# Side-chain chemistry at a minibinder interface with MutT4

The site on the bacterial putative mutator protein MutT4 posed a mixed chemical problem. Aromatic rings lay among arginines and lysines, across strands, loops and helices, so a binder had to cover nonpolar surface while accommodating charges and backbone groups that would otherwise face water.

Target sequence: MRPASLKRQTSAGGIIFKNEGEESSVALVAVRAGAVWTLPKGLIEKGEKPEETAVREVREETGLEARIVDFLGSVSYWYFMRNENTKYRKTVYYYLMELQDGAPEDHDREVDEVAWFSVGDALKVLTYRGDIEIMGRAKDILRDARKSGSPAKGGCPPFGI

Starting minibinder of 82 residues: GGSGETNLPPEFINAIIWLFKLLRKEEGLSPEEAAKRIAKKYSGLPEEEKKDLRRHLRYFVRNADKVEKIEDGDFDVQELFQ

The two are predicted to dock like this:
Amino acid sequence: MRPASLKRQTSAGGIIFKNEGEESSVALVAVRAGAVWTLPKGLIEKGEKPEETAVREVREETGLEARIVDFLGSVSYWYFMRNENTKYRKTVYYYLMELQDGAPEDHDREVDEVAWFSVGDALKVLTYRGDIEIMGRAKDILRDARKSGSPAKGGCPPFGI
Amino acid sequence: GGSGETNLPPEFINAIIWLFKLLRKEEGLSPEEAAKRIAKKYSGLPEEEKKDLRRHLRYFVRNADKVEKIEDGDFDVQELFQ
Repeated sequence: MRPASLKRQTSAGGIIFKNEGEESSVALVAVRAGAVWTLPKGLIEKGEKPEETAVREVREETGLEARIVDFLGSVSYWYFMRNENTKYRKTVYYYLMELQDGAPEDHDREVDEVAWFSVGDALKVLTYRGDIEIMGRAKDILRDARKSGSPAKGGCPPFGI
Repeated sequence: GGSGETNLPPEFINAIIWLFKLLRKEEGLSPEEAAKRIAKKYSGLPEEEKKDLRRHLRYFVRNADKVEKIEDGDFDVQELFQ
């Protein structure tokens, strides 16, 4: 039996938010015939930085134009495909992004629906563990911005950890 | 046919393993109750994926102790089809 191959995949995506009064709403995408709500994300293409991928994939999947205001971190996991004798490492970099323009009706055909949720409702409907963790970080950042009376800080987040 | 194959992506399989363990640990559900909860939550999946989900959940029920020992992000996709 030969050693397993190792393959890596890197993606980037984000949480798009808008402030309407005292509440923040976040955009999620539905896939798998509407059964799964998740964060928009896609593979980092050759020559792209994760930030560039996040903006591009958000626009493609949601129809929304958004500006990066913070870095939310990354999520990774391993799985083994025995029939390929291959162990996979998948990593996704996530950014907090403020809505600038666009309409959800302009989403990609790969996505079944785009919708706005309160952060609390988003935490209830998200399927993937990593998405829930990233949403929790977004919740903390958005809550802290309101407590300080300052807008979310617009500094460039660190690239990749 | 279908043994060792699935229409569900690995990230979804990882999510239902985690949810099964969570429901068992945090809510004290039996394997059967946890599987029923998960099947209900994802009843809107496309039919082929729903069929695969039910196959995975039967495996989880029969092998609950083994599933509890799966470390996050380190699982054998083909084994979980059985």

Each candidate was made from the best design so far, called the parent, and compared with it. All structures and changes in binding came from computation, with none measured experimentally. Throughout, mutated positions belong to the binder, and the residues they contact belong to the target.

## The aromatic surface and its charged rim

The first candidate, A15I, enlarged an alanine in the binder's first helix that rested against target T127 and Y128. It ranked worse than the parent, and its placement on the target was uncertain. Isoleucine was probably too bulky for so close an approach.

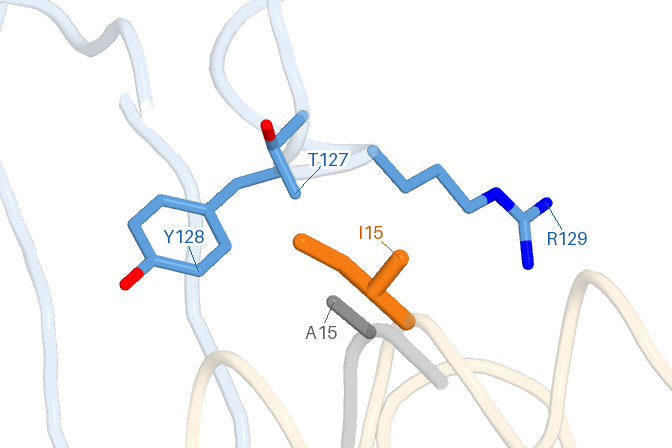
A15I beside target T127, Y128 and R129, with the old side chain in gray, the new one in orange and target residues in blue. The close-ups each come from a single predicted structure, whose polar contacts are dashed; the description keeps to bonds found in a majority of the models.

P46S/D74E replaced a loop proline lying against target R32 and A33, and lengthened an aspartate that grazed W78 and K87. The pair was predicted to diminish binding. No reliable complex emerged; losing the proline ring may have loosened the loop, but the two effects could not be separated.

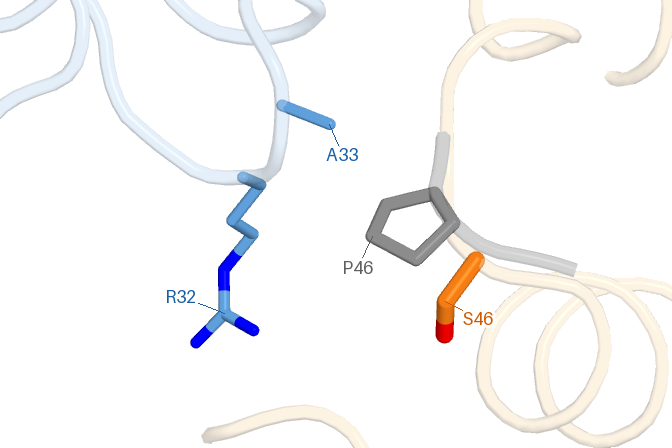
P46S with target R32 and A33.

In E11F/Q78W, two polar residues became aromatic. E11 had contacted target Y77 and Y128 and formed a salt bridge with K90, while Q78 lay against R82 and hydrogen-bonded to N83. This candidate scored below the parent and could not be placed with confidence. Neither ring was likely to reproduce those polar interactions.

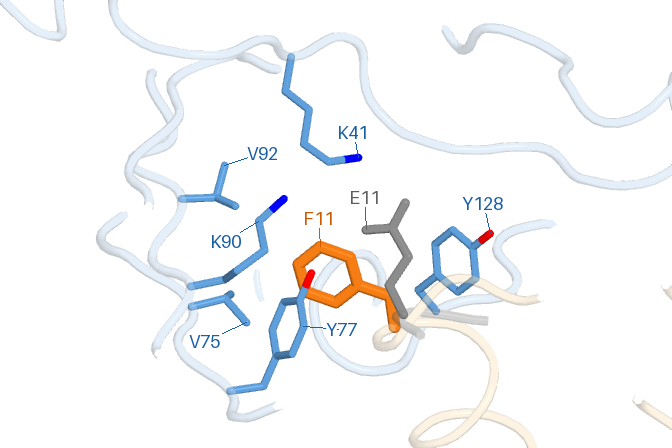
E11F among target K41, Y77, K90 and Y128.

D72V/D74I removed two carboxylates, the first paired with target R129 and the second lightly touching W78 and K87. The change was predicted to be neutral, and the parent was retained. The binder shifted: V72 only brushed W78 and R129, I74 met V75 and R129, and binder N14 reached target Y77. New packing may have offset the lost salt bridge.

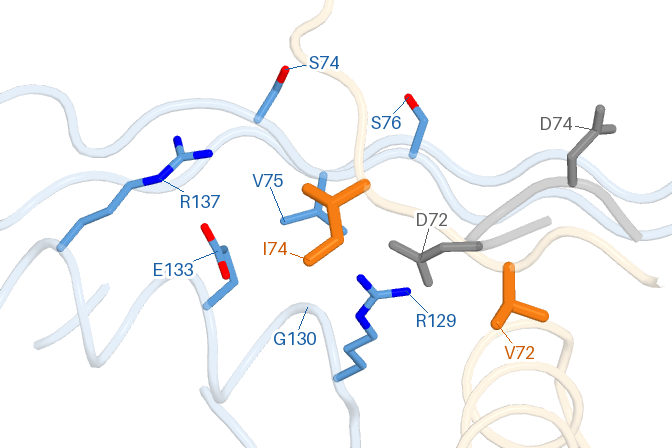
D72V/D74I near target V75, R129 and E133, with the old binder superimposed on the new pose.

N7I/F12M altered an asparagine at the fringe of target R32 and a phenylalanine seated against V36, T127 and Y128. The candidate was predicted to bind more weakly, and its bound arrangement was unresolved. Flexible methionine may have been a poor substitute for a flat ring, although N7I could also have contributed.

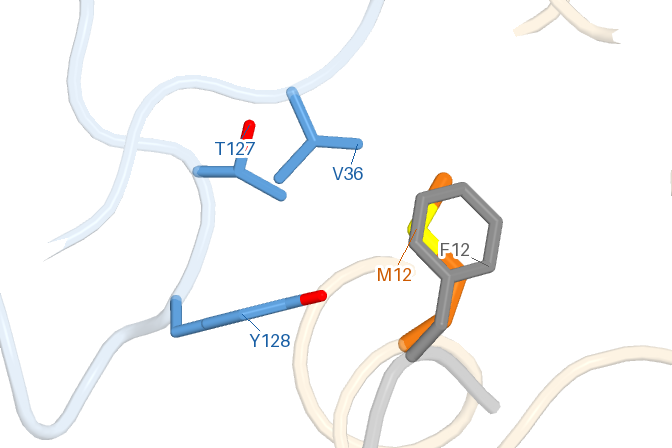
F12M against target V36, T127 and Y128.

The single mutation D72L replaced the aspartate paired with target R129. It ranked level with the parent and was not kept. In a shifted pose, leucine made only glancing contact with R129, while binder Y42 gained contact with target V36. The salt bridge therefore appeared dispensable.

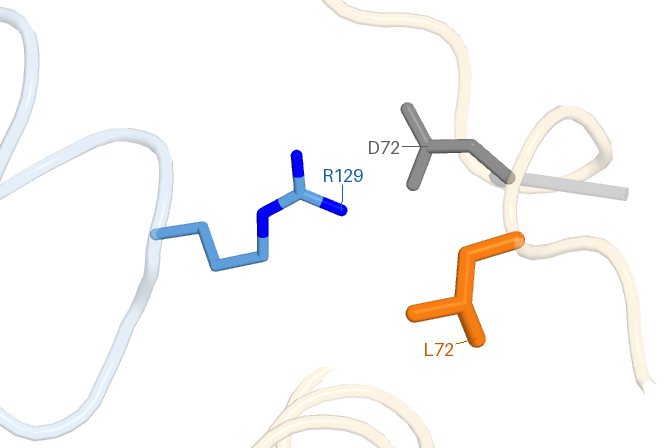
D72L beside target R129.

W18Y/Y42N reduced two aromatic residues in size. W18 had covered target R129 and I132, and Y42 had both leaned on and hydrogen-bonded to T127. The combination was predicted to be deleterious and gave no dependable structure. Asparagine was plausibly too short to reach T127 as tyrosine had.

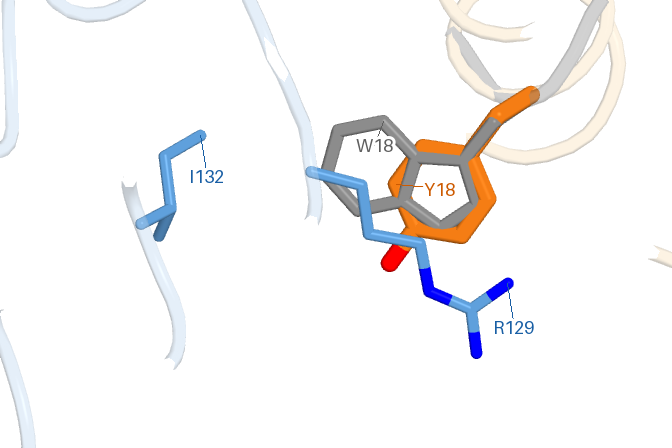
W18Y near target R129 and I132, with the variant superimposed on the earlier design's pose.

E11Y/D72W put rings in place of the acids paired with target K90 and R129; E11 had also touched Y77 and Y128. It ranked worse, with no well-defined binding mode. Since position 72 had tolerated losing its charge, suspicion fell on position 11, though the bulk of tryptophan remained a possible cause.

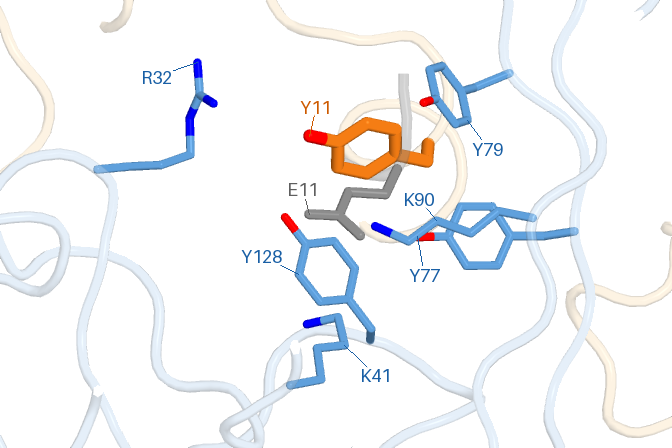
E11Y among target K41, Y77, K90 and Y128.

P9Q/W18Y changed a proline resting on target R32 and the tryptophan over R129 and I132. Predicted binding was essentially unchanged, so the starting design remained the parent. Q9 kept the R32 contact and added a hydrogen bond, while Y18 held R129 but lost I132. Binder E5 gained a hydrogen bond to target N83, and binder E11 a salt bridge to target K41. This tolerance pointed to Y42N as the earlier liability, unless P9Q had masked a cost of W18Y.

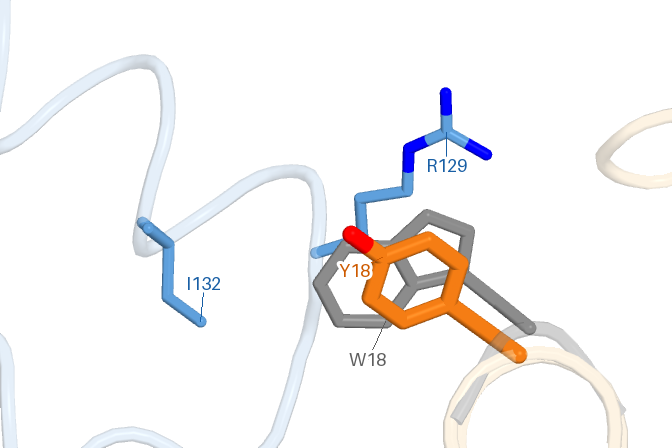
W18Y with target R129 and I132.

## The target loops around T127 and R32

K41R exchanged a lysine in the binder's second helix that had scarcely reached target K124. It was predicted to boost binding greatly and became the parent. The arginine hydrogen-bonded to the backbone of K124, V125 and L126, and binder Y42 gained contact with target V36. A guanidinium group spreads its donors over a broad plane, which probably let it engage carbonyls that lysine could not.

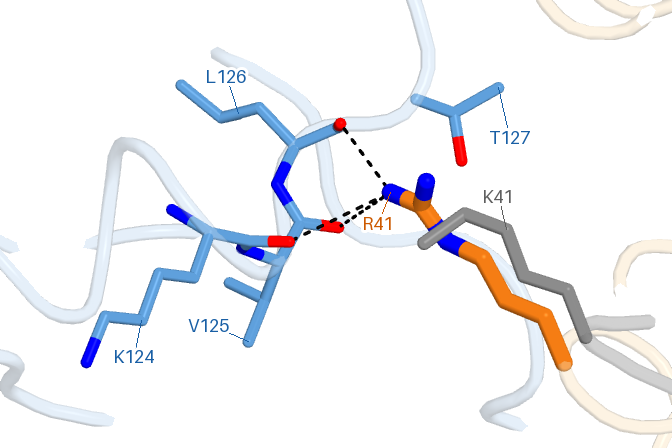
Binder K41R beside target K124, V125, L126 and T127.

F12M/E49S replaced the ring against target V36, T127 and Y128, together with a glutamate that lay along R32 in a salt bridge. It scored far below the new parent. No trustworthy geometry was obtained, but serine could not have preserved the charge pairing, and loss of the ring may have added to the cost.

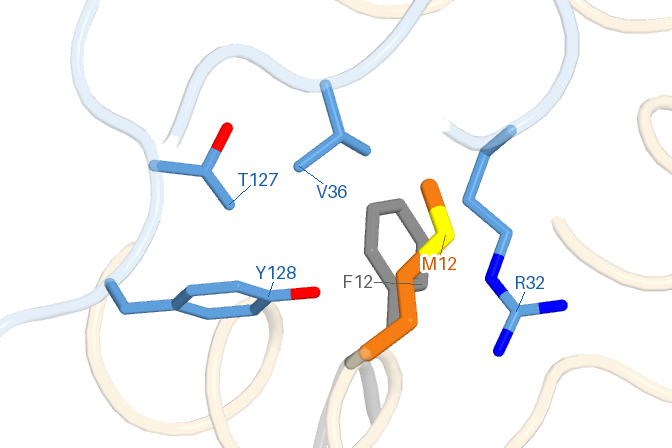
F12M with target R32, V36, T127 and Y128.

G44P restricted a loop glycine that skimmed target R32, A33 and A35. The mutation was predicted to be neutral and was not carried forward. Proline settled against A35, a small peripheral contact that apparently added little.

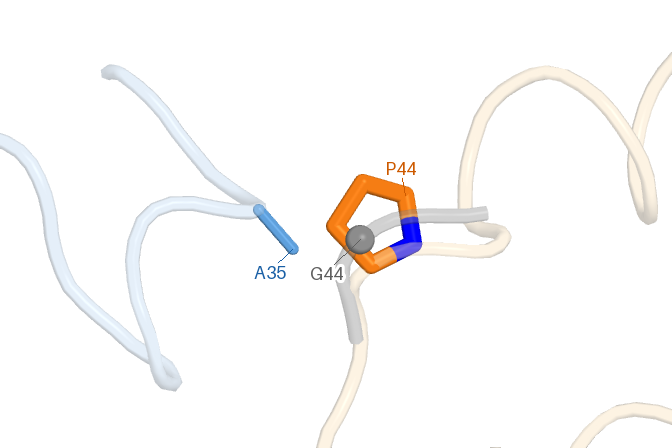
G44P next to target A35.

## The target strand around W78

N14F/D65E changed an asparagine in marginal contact with target W78 and an aspartate with no persistent target partner. The candidate ranked better and became the parent. F14 lay against Y77, whereas E65 still made no steady contact. Binder D74 gained a salt bridge to target K87, and binder F75 showed contact with target Y79 and backbone pairing with F80. Aromatic packing by F14 was the likelier explanation, although neither mutation was examined alone.

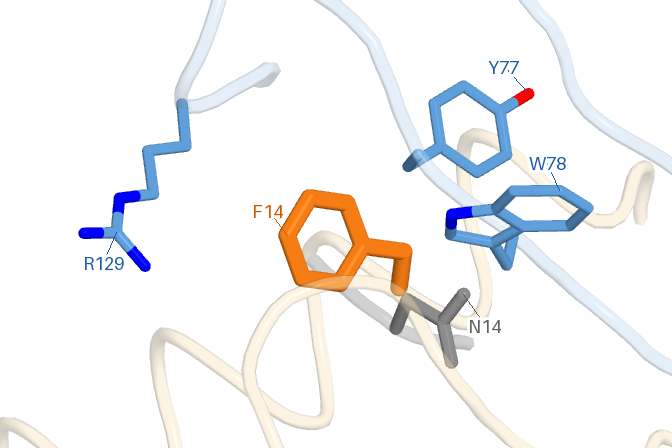
N14F among target Y77, W78 and R129.

P46D/D76M replaced the proline against target R32 and A33 and a strand aspartate that contacted F80 and formed a salt bridge with R82. Binding was predicted to be much weaker. D46 only grazed A33, and M76 had no lasting contact. Binder E11 gained a hydrogen bond to target Y77, but binder G73, D74 and F75 lost their respective interactions with target W78, K87 and Y79. Weakening two anchors together may have dislodged the strand.

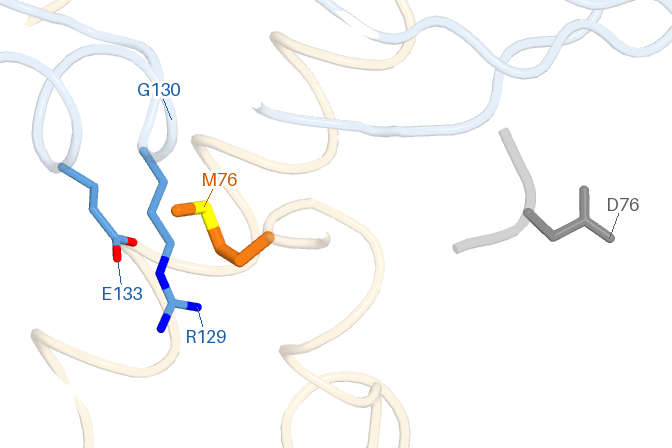
D76M with target R129, G130 and E133, the old binder being superimposed on the new pose.

P46W/G73Y placed large rings at that same proline and at a glycine whose backbone hydrogen-bonded to target W78. It ranked far worse. W46 retained contact with R32 and A33, while Y73 touched Y77 but lost the backbone bond. Binder F75 also lost target Y79, and binder Q78 lost target M81 and the R82 backbone, although binder R41 gained a bond to the backbone of target V125. The pattern suggested that strand pairing relied on glycine's small size or flexibility, without excluding a cost from P46W.

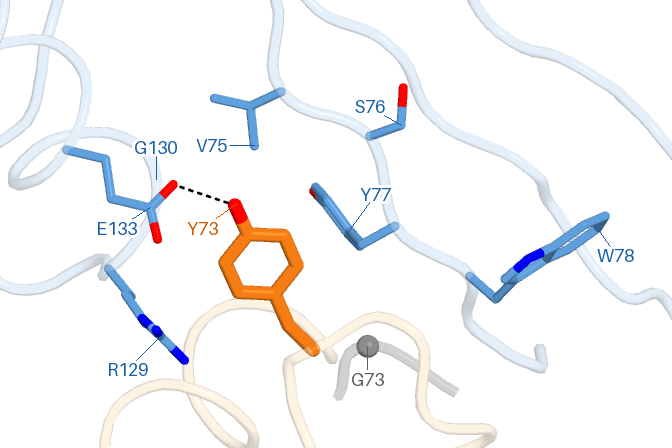
G73Y near target V75, Y77, W78 and R129.

## The surface from Y128 to R32

A15T/R41M altered the alanine against target T127 and Y128 and the arginine that, in this parent, hydrogen-bonded to the L126 backbone. The candidate was predicted to bind more tightly, and both mutations were carried forward. T15 touched Y128 and hydrogen-bonded to the backbone of R129, while M41 had no stable partner. Binder F75 gained contact with target Y77 and backbone pairing with W78; binder E11 lost its packing against target Y77, and binder F12 lost target V36 and T127. Smaller than isoleucine and bearing a hydroxyl, threonine may have fitted well enough to outweigh the loss of the arginine's bond.

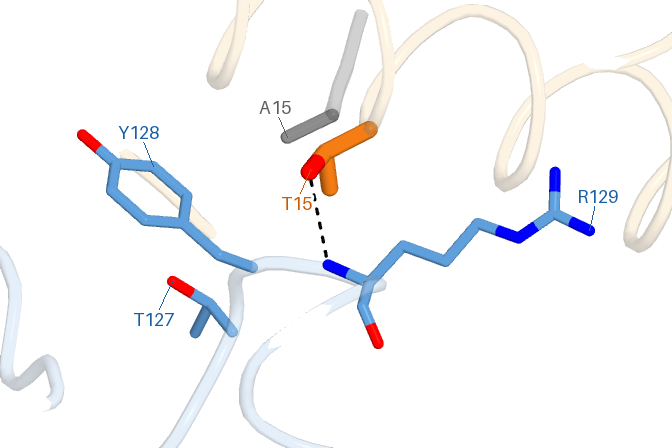
A15T beside target T127, Y128 and R129.

F12M/E49R changed the phenylalanine, now resting only on target Y128, and reversed the charge of the glutamate paired with R32. The pair was predicted to be strongly deleterious. M12 still touched Y128, but R49 brought positive charge close to R32. Binder P46 lost its contact with that arginine, while binder M41 reached target T127. Repulsion was a plausible cause, though the share due to F12M was unknown.

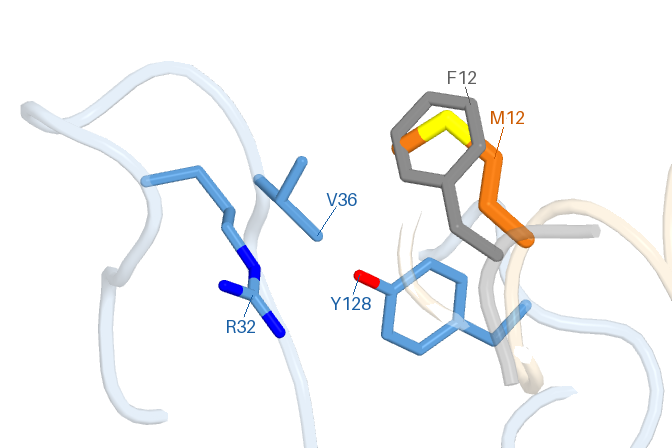
F12M near target R32, V36 and Y128.

T15A restored alanine in place of the threonine that contacted target Y128 and the R129 backbone. It scored below the parent, which was retained. Alanine lay against T127 and Y128 without the hydrogen bond, and binder E11 and F12 recovered their earlier packing. Binder F75 lost target Y77 and its pairing with W78, and binder E49 lost its packing against target R32. This single change isolated a benefit of threonine, probably arising from its hydroxyl and the seating it gave the binder.

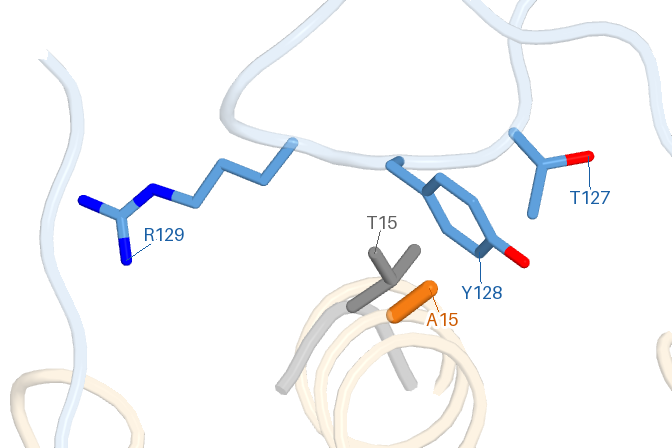
T15A with target T127, Y128 and R129.

## What the predictions favored

The best design was the A15T/R41M candidate, which differed from the start by N14F/A15T/K41M/D65E. It ranked far better than the starting design, and its interface was predicted with confidence.

Final sequence: GGSGETNLPPEFIFTIIWLFKLLRKEEGLSPEEAAKRIAKMYSGLPEEEKKDLRRHLRYFVRNAEKVEKIEDGDFDVQELFQ

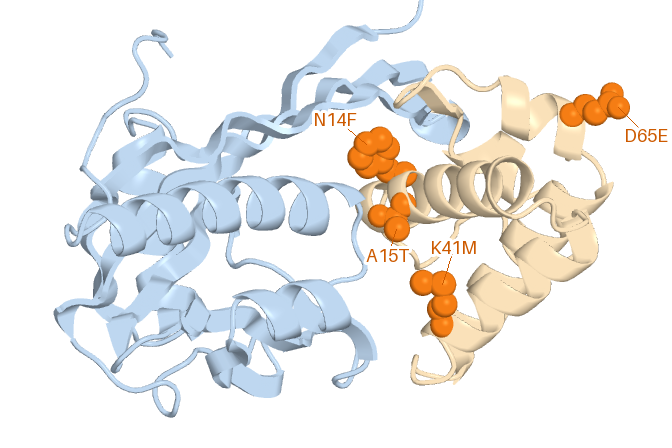
The whole final complex, with the target in pale blue, the binder in pale orange and side chains that differ from the start as orange spheres.

In the binder's first helix, the predictions favored a small hydrogen-bonding residue at position 15, facing target Y128 and the R129 backbone. Less directly, paired mutations supported glutamate at 11, phenylalanine at 12 and 14, and tyrosine at 42 in the second helix. Arginine at binder position 41 was much preferred to lysine, yet methionine was acceptable alongside T15.

On either side, the preferred designs met target arginines with acids: binder E49, with P46 nearby, faced target R32, and binder D76 faced target R82. They also kept backbone pairing between binder G73, F75 and V77 and target W78 and F80. Not every salt bridge mattered equally, since binder position 72 tolerated losing its charge.

The predictions argued against a bulky nonpolar residue at binder position 15. With the caution owed to paired mutations, they also disfavored aromatic rings at 11 or 73, methionine at 12, a short side chain at 42, replacement of P46, and removal or reversal of the negative charge at 49 or its removal at 76.